# Mutating a minibinder against an Algimonas LPS-assembly lipoprotein

The starting design was an 83-residue minibinder against the LPS-assembly lipoprotein of Algimonas.

Target: MKQLFTATAFALSIPLVGCAGFQPMHGTQSAQTAFSDMSVTVSDGKDEGDREAGYLIRQRLADRISAPEKPTYQLLIEPTAQRIGLGLTSGDFASRYDRLVSAKWTLRKSEDGAIVARGQTQSTATYSADRDPYRLQSTSNEATDRAARELADKLLTEVALELAELPTL

Starting binder: SHRLTVPKDDVDFDDGDDVLVALKLKDGTIVHANGTVTVDDDKDEVDIDFDADDVPAADITKIAVRKNDDDGDLVLVVKPDDQ

Predicted complex (target, then binder):
């Protein structure tokens, strides 16, 4: 918060009000280095929606991560997908839907299989209800694609935070 | 709001960019926020303002920032300075 207030000694208090700044203690790093030593596996889903989400996540990850020959870390991703009705109807109709894509992930060391970190990530994409089943399927597929791509990126960000060995001194 | 300042040369962000921020907290949880980039060419710095007012600055141990694009420029920040 950098606004100044007029009129009184309150101008001196404005630098004391507002956001504390964050500065790196030891610089910044690129996550691509951490990912270069990690393999990724996306498990098969239990049902069709989960398998669709898993396929889309694999495609997005293949664009971002090269498989190393001897990875130090192994990331396992277990996707799920579901549809949530939104909006107001008195007669069972949702006016819109959310496509919720979620994944549990587990990061292990290759050396001994020890769990280094785990987490759960989710992402949603909203689409309009449609009485035409073909149009509804098409918009649902497009929403699944958006949610799965964002989930992959968000999940990798979370994994990067866990992989980062940031020096403190 | 909170602000992260990094050297301009450490990142490939443009003035006015929208970014996605992930915050690692002391309790081990991760919180996501939206941020906006301001480039200060005079200081060779980039400021990232992100809206996570419900998260105390002292609880944040690591910060990751990304653009929402295919290249996924992901910047990891060492332990933030306490305020």
């Amino acid at each position: 918060m950098k606004q100044l207030f007029t009129a009184t000694a309150f101008a001196l208090s404005i630098p004391l009000v507002g956001c504390a700044g964050f500065q790196p203690m030891h610089g910044t790093q690129s996550a691509q280095t951490a990912f270069s030593d990690m393999s990724v596996t996306v498990s098969d889903g239990k049902d069709e929606g989960d398998r669709e989400a898993g396929y889309l996540i694999r495609q997005r990850l293949a664009d971002r991560i090269s498989a190393p020959e001897k990875p130090t870390y192994q990331l396992l991703i277990e996707p799920t997908a579901q549809r949530i009705g939104l909006g107001l109807t008195s007669g069972d109709f949702a006016s819109r839907y959310d496509r919720l894509v979620s994944a549990k992930w587990t990061l292990r060391k290759s050396e001994d299989g020890a769990i280094v970190a785990r987490g759960q990530t989710q992402s949603t994409a909203t689409y309009s209800a449609d009485r035409d089943p073909y149009r509804l399927q098409s918009t649902s597929n497009e929403a699944t694609d958006r949610a799965a791509r964002e989930l992959a990126d968000k999940l990798l960000t979370e994994v990067a935070l866990e992989l980062a060995e940031l020096p403190t001194l | 709001s909170h602000r992260l300042t990094v050297p301009k040369d450490d990142v490939d962000f443009d003035d006015g960019d929208d970014v996605l921020v992930a915050l690692k907290l002391k309790d081990g949880t991760i919180v996501h926020a939206n941020g906006t980039v301001t480039v200060d060419d005079d200081k060779d710095e980039v400021d990232i303002d992100f809206d996570a007012d419900d998260v105390p600055a002292a609880d944040i141990t690591k910060i990751a920032v990304r653009k929402n694009d295919d290249d996924g420029d992901l910047v990891l920040v060492v332990k933030p300075d306490d305020q």

The binder's first and last strands paired with a target loop, and binder L4, F50, I60 and I63 gathered around target F22. Binder K24, I30, H32, A64 and R66 faced a target helix bearing K154, T157, E158 and L161.

All structures were modeled, and every verdict on binding is a prediction drawn from those models, not a measurement. Each step mutated the incumbent, the best design so far.

## Step 1: S1A/R3K

Binder S1 grazed target C19, while R3 made a backbone hydrogen bond with target F22. Predicted affinity was essentially unchanged, so the starting design stayed. Neither new residue held a lasting contact, but binder K62 gained a salt bridge to target E165, perhaps compensating.

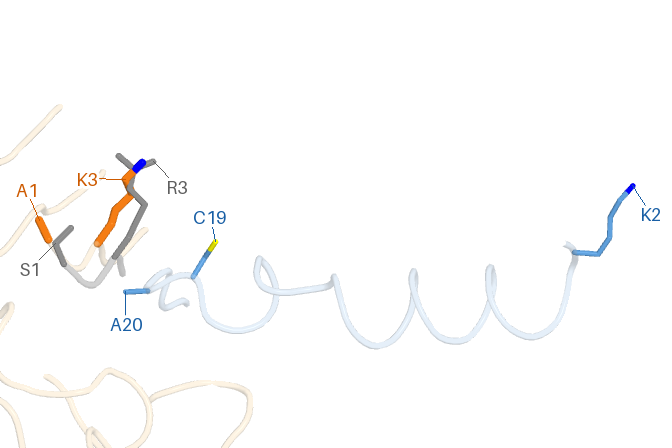
S1A/R3K near target K2, C19 and A20, with old side chains gray, new ones orange and target residues blue. Throughout, dashed lines are the polar contacts of just the one model drawn; the text goes by what most predictions agree on, which may be fewer bonds.

## Step 2: R3K/A64L

Binder R3 paired with target F22, and A64 rested against target L161. The variant was predicted to bind far worse and was dropped. L64 reached target A160 and L161, K3 only brushed the loop, and the binder repositioned. Since R3K had been tolerated alongside S1A, leucine's bulk was the likelier cause.

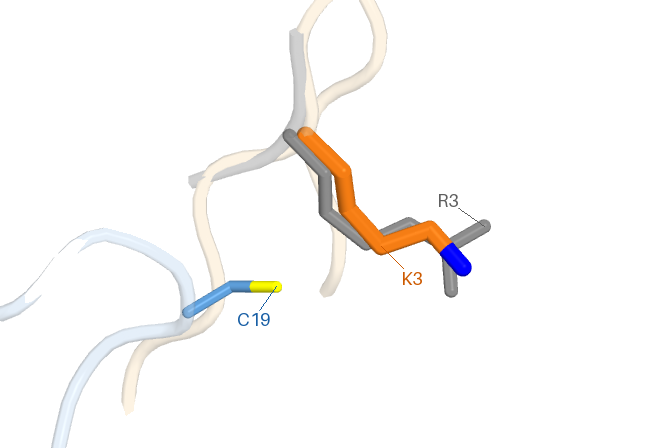
R3K near target C19, with the old binder overlaid on the new pose.

## Step 3: S1G/I30M

Binder S1 skimmed target C19, and I30 lay against target E158 and L161. The pair was predicted to impair binding and was discarded. G1 made no stable contact, while M30 extended to target E162. Binder R66 lost its salt bridge to target E150, but neither mutation could be singled out.

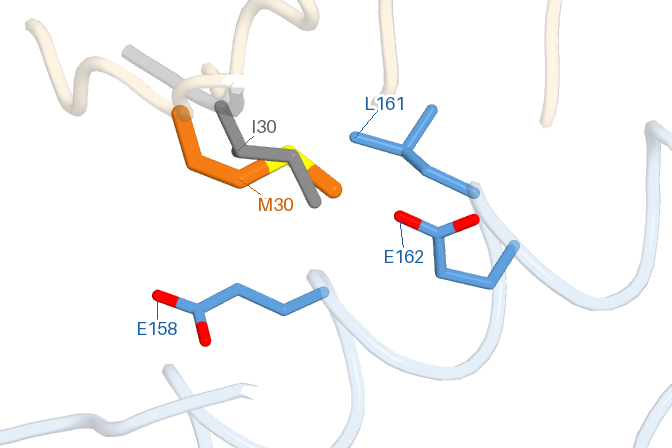
I30M beside target E158, L161 and E162.

## Step 4: A64Q

Binder A64 presented its methyl group to target L161. Glutamine there was computed to be highly unfavorable and was rejected. The variant could not be placed reliably on the target. Together with step 2, this suggested little room for a larger side chain.

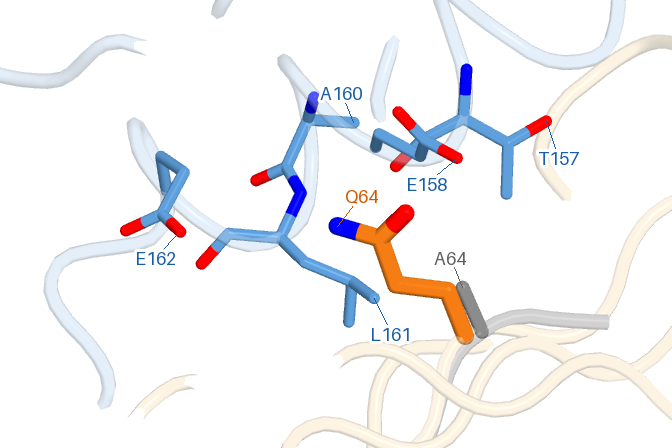
A64Q overlaid on the earlier design's pose, near target T157, A160 and L161.

## Step 5: I30E/V75L

Binder I30 contacted target E158 and L161, while V75 lightly touched target T28 and Q29. Predicted affinity decreased sharply, and the incumbent stood. L75 remained peripheral, but E30 brought a negative charge close to target E158 and E162. Repulsion was a plausible cause, though E30 was not tested alone.

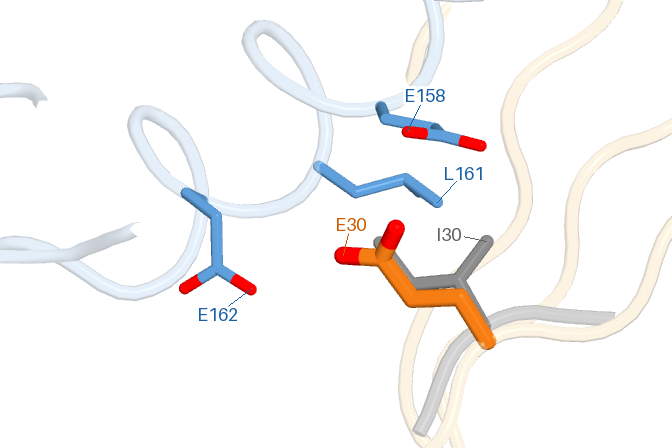
I30E among target E158, L161 and E162.

## Step 6: H2D

Binder H2 leaned on target F22. Aspartate left predicted binding about level and was not adopted. D2 lost the contact and the binder moved, exchanging backbone bonds to target F22 for bonds to target T28. The loop apparently allowed more than one comparable grip.

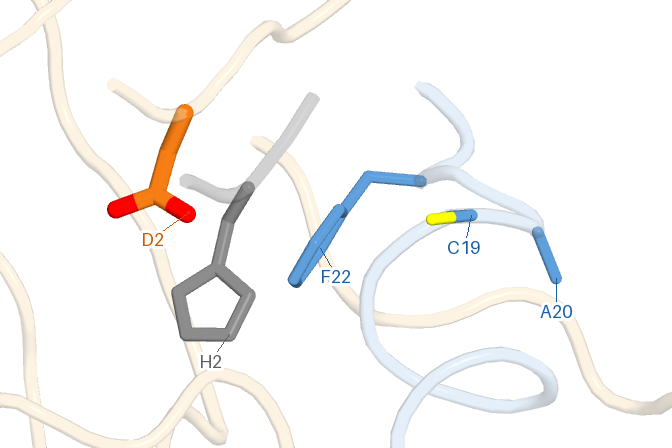
H2D near target C19, A20 and F22.

## Step 7: A57Y/L76R

Binder A57 touched target F22, and L76 lay along target Q29, paired through the backbone. This variant was expected to be a weaker binder and was set aside. Y57 still met target F22, while R76 hydrogen-bonded to target T28 without the old pairing. That loss may have mattered, although tyrosine's share was unknown.

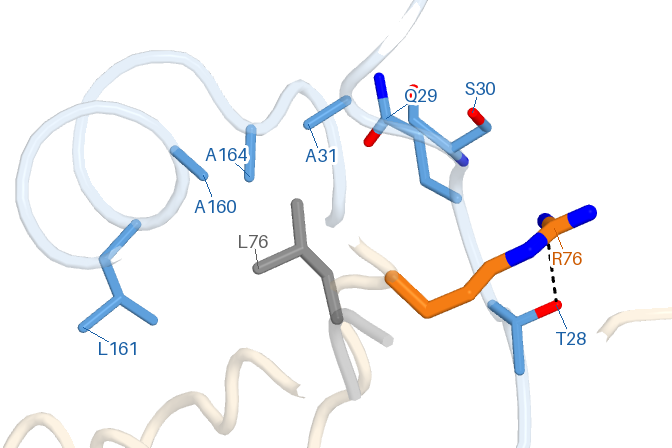
L76R with target T28, Q29, S30 and L161 among its surroundings.

## Step 8: N68D/V77F

Binder N68 made only glancing contact with target E150, and V77 sat against target P24. These mutations were predicted to improve binding, and the variant became the incumbent. D68 had no persistent partner, whereas F77 spread across target F22, Q23 and P24. The binder resettled, bringing its F50 onto target C19. An aromatic ring suits phenylalanine and proline neighbors, making F77 the likelier, though unproven, contributor.

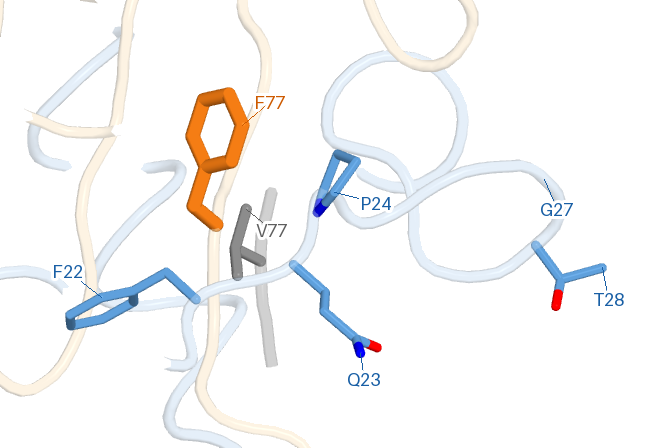
V77F beside target F22, Q23 and P24.

## Step 9: R66Q

In the new incumbent, binder R66 formed a salt bridge with target D153 but lay near the positive target residues R60 and R64. Predicted affinity increased with glutamine, so R66Q was carried forward with N68D/V77F. Q66 settled against target T157, and binder L20 gained contact with target D153 and K154. Relief from repulsion and this new packing probably outweighed the lost salt bridge.

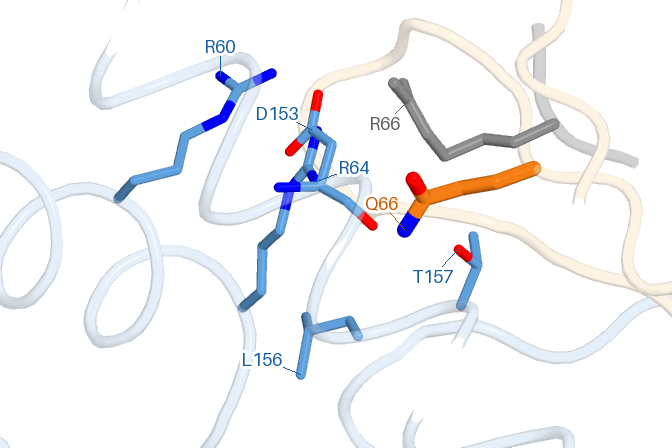
R66Q near target R60, R64, D153 and T157.

## Step 10: H32F

Binder H32 nestled against target K154 and E158, hydrogen-bonding to target T157 and the K154 backbone. The mutation was computed to be unfavorable and was not kept. F32 retained only the contact with target K154. Phenylalanine lacks histidine's ring nitrogens, so the missing hydrogen bonds likely explained the decline.

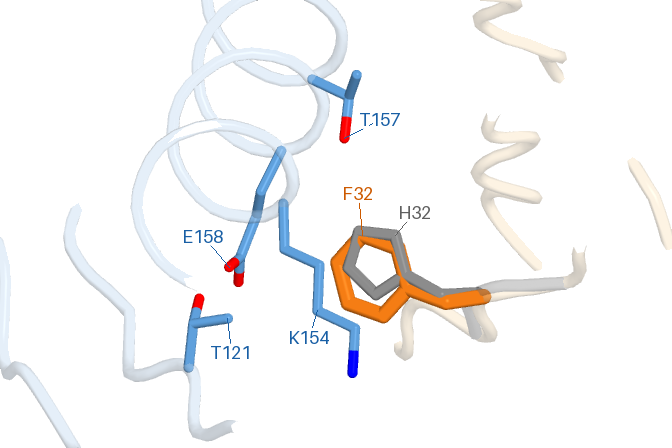
H32F beside target K154, T157 and E158.

## Step 11: I30H

Binder I30 spanned target E158 and L161. With histidine, the design was predicted to bind about equally well, and isoleucine stayed. H30 gave up target L161 but hydrogen-bonded to target E162, apparently an even trade of nonpolar for polar contact.

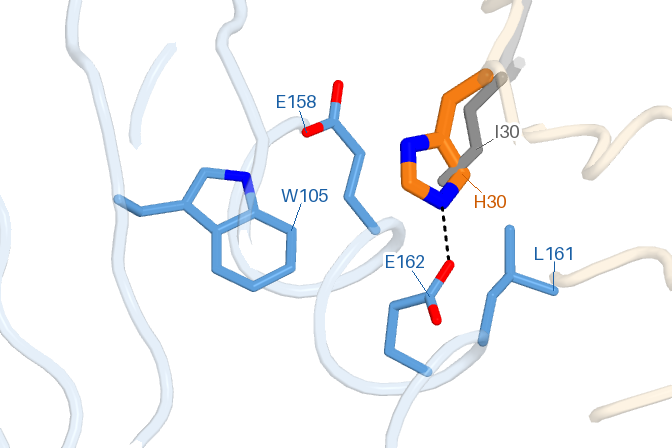
I30H near target E158, L161 and E162.

## Step 12: A22W/H32D

Binder A22 touched target T157, which also shared a hydrogen bond with binder H32. A much weaker binder was predicted, leaving the incumbent in place. W22 contacted target K154 and T157, but D32 lost histidine's hydrogen bonds, and binder L20 and Q66 gave up helix contacts. Crowding by tryptophan may have compounded the loss of histidine.

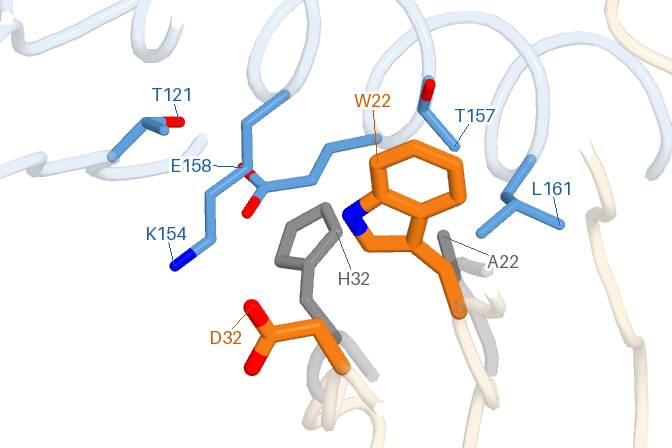
A22W/H32D facing target K154, T157 and E158.

## Step 13: L76F/V78I

Binder L76 and V78 paired with the backbones of target M25 and Q23, respectively. Both lay against M25, and L76 also reached target A160. The mutations were predicted to impair binding severely and were dropped. Both new residues preserved those contacts, with F76 adding target H26, so local contacts did not explain the result. Elsewhere, binder H32 lost its bonds to target K154 and T157, hinting that added bulk disturbed the fit.

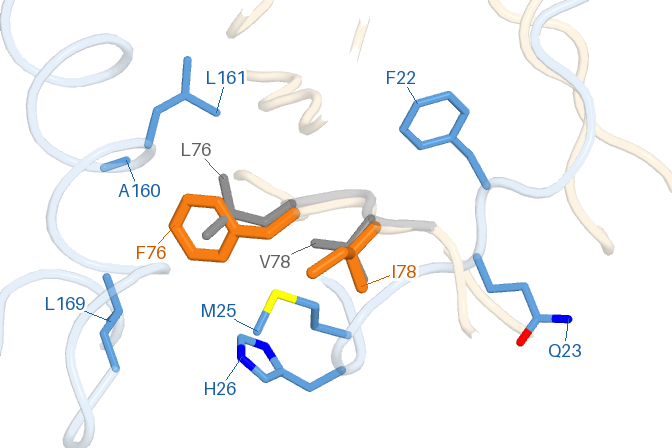
L76F/V78I around target Q23, M25, H26 and A160.

## Step 14: L20A/F50K

Binder L20 covered target D153, K154 and T157, while F50 met target C19. Predicted affinity decreased steeply, and the variant was rejected. Neither A20 nor K50 stayed in touch with the target, and binder R3 lost its backbone pairing with target V17 and C19. Removing either hydrophobic side chain could have been responsible.

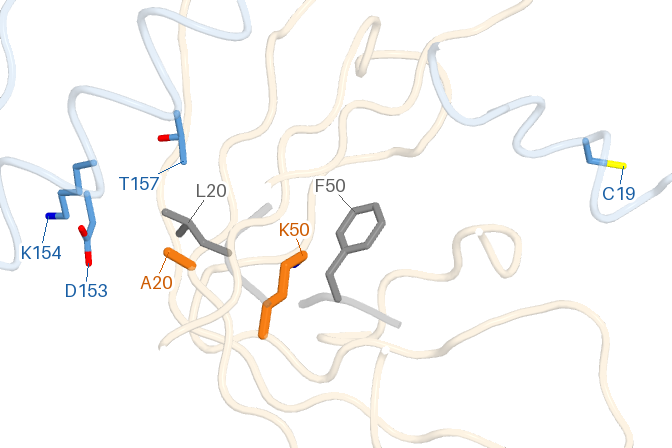
L20A/F50K near target C19, D153, K154 and T157.

## Step 15: Q66Y/V78L

Binder Q66 rested on target T157, while V78 touched target M25 and paired with target Q23. The combination was computed to be strongly unfavorable, and the incumbent remained. Y66 left target T157 and hydrogen-bonded to target R64. L78 lay along target F22, Q23 and P24 without the backbone pairing. Either larger side chain might have disrupted the fit.

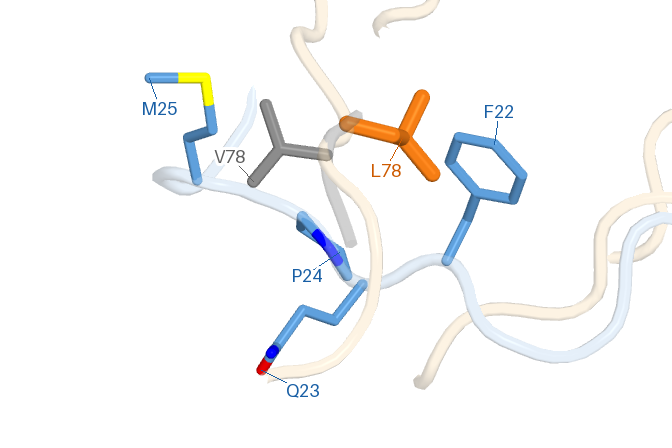
V78L alongside target F22, Q23, P24 and M25.

## What the predictions favor

The best design carried R66Q/N68D/V77F. It had a confidently modeled interface and was predicted to bind far better than the start.

Final binder: SHRLTVPKDDVDFDDGDDVLVALKLKDGTIVHANGTVTVDDDKDEVDIDFDADDVPAADITKIAVQKDDDDGDLVLFVKPDDQ

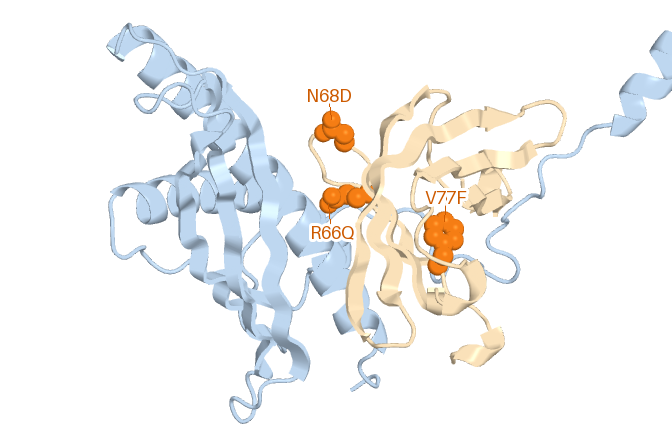
The final complex, with the target pale blue, the binder pale orange and side chains differing from the start as orange spheres.

Along the target loop, the predictions favored hydrophobic cover and backbone pairing. Binder F77 covered target F22 through P24, F50 met target C19, and L76 and V78 paired with the target backbone. The evidence for these side chains came from double mutations, but no variant enlarging binder 76 or 78 was favorable.

Against the target helix, the models preferred small A64 opposite target L161, hydrogen-bonding H32 at target K154 and T157, and neutral Q66 beside T157. Binder L20 supplied nonpolar cover, and binder position 30 accepted isoleucine or histidine. The predictions argued against bulk at binder 64 and losing the histidine at binder 32. They also cautioned against a positive charge near target R60 and R64 and, more tentatively, a negative one near target E158 and E162.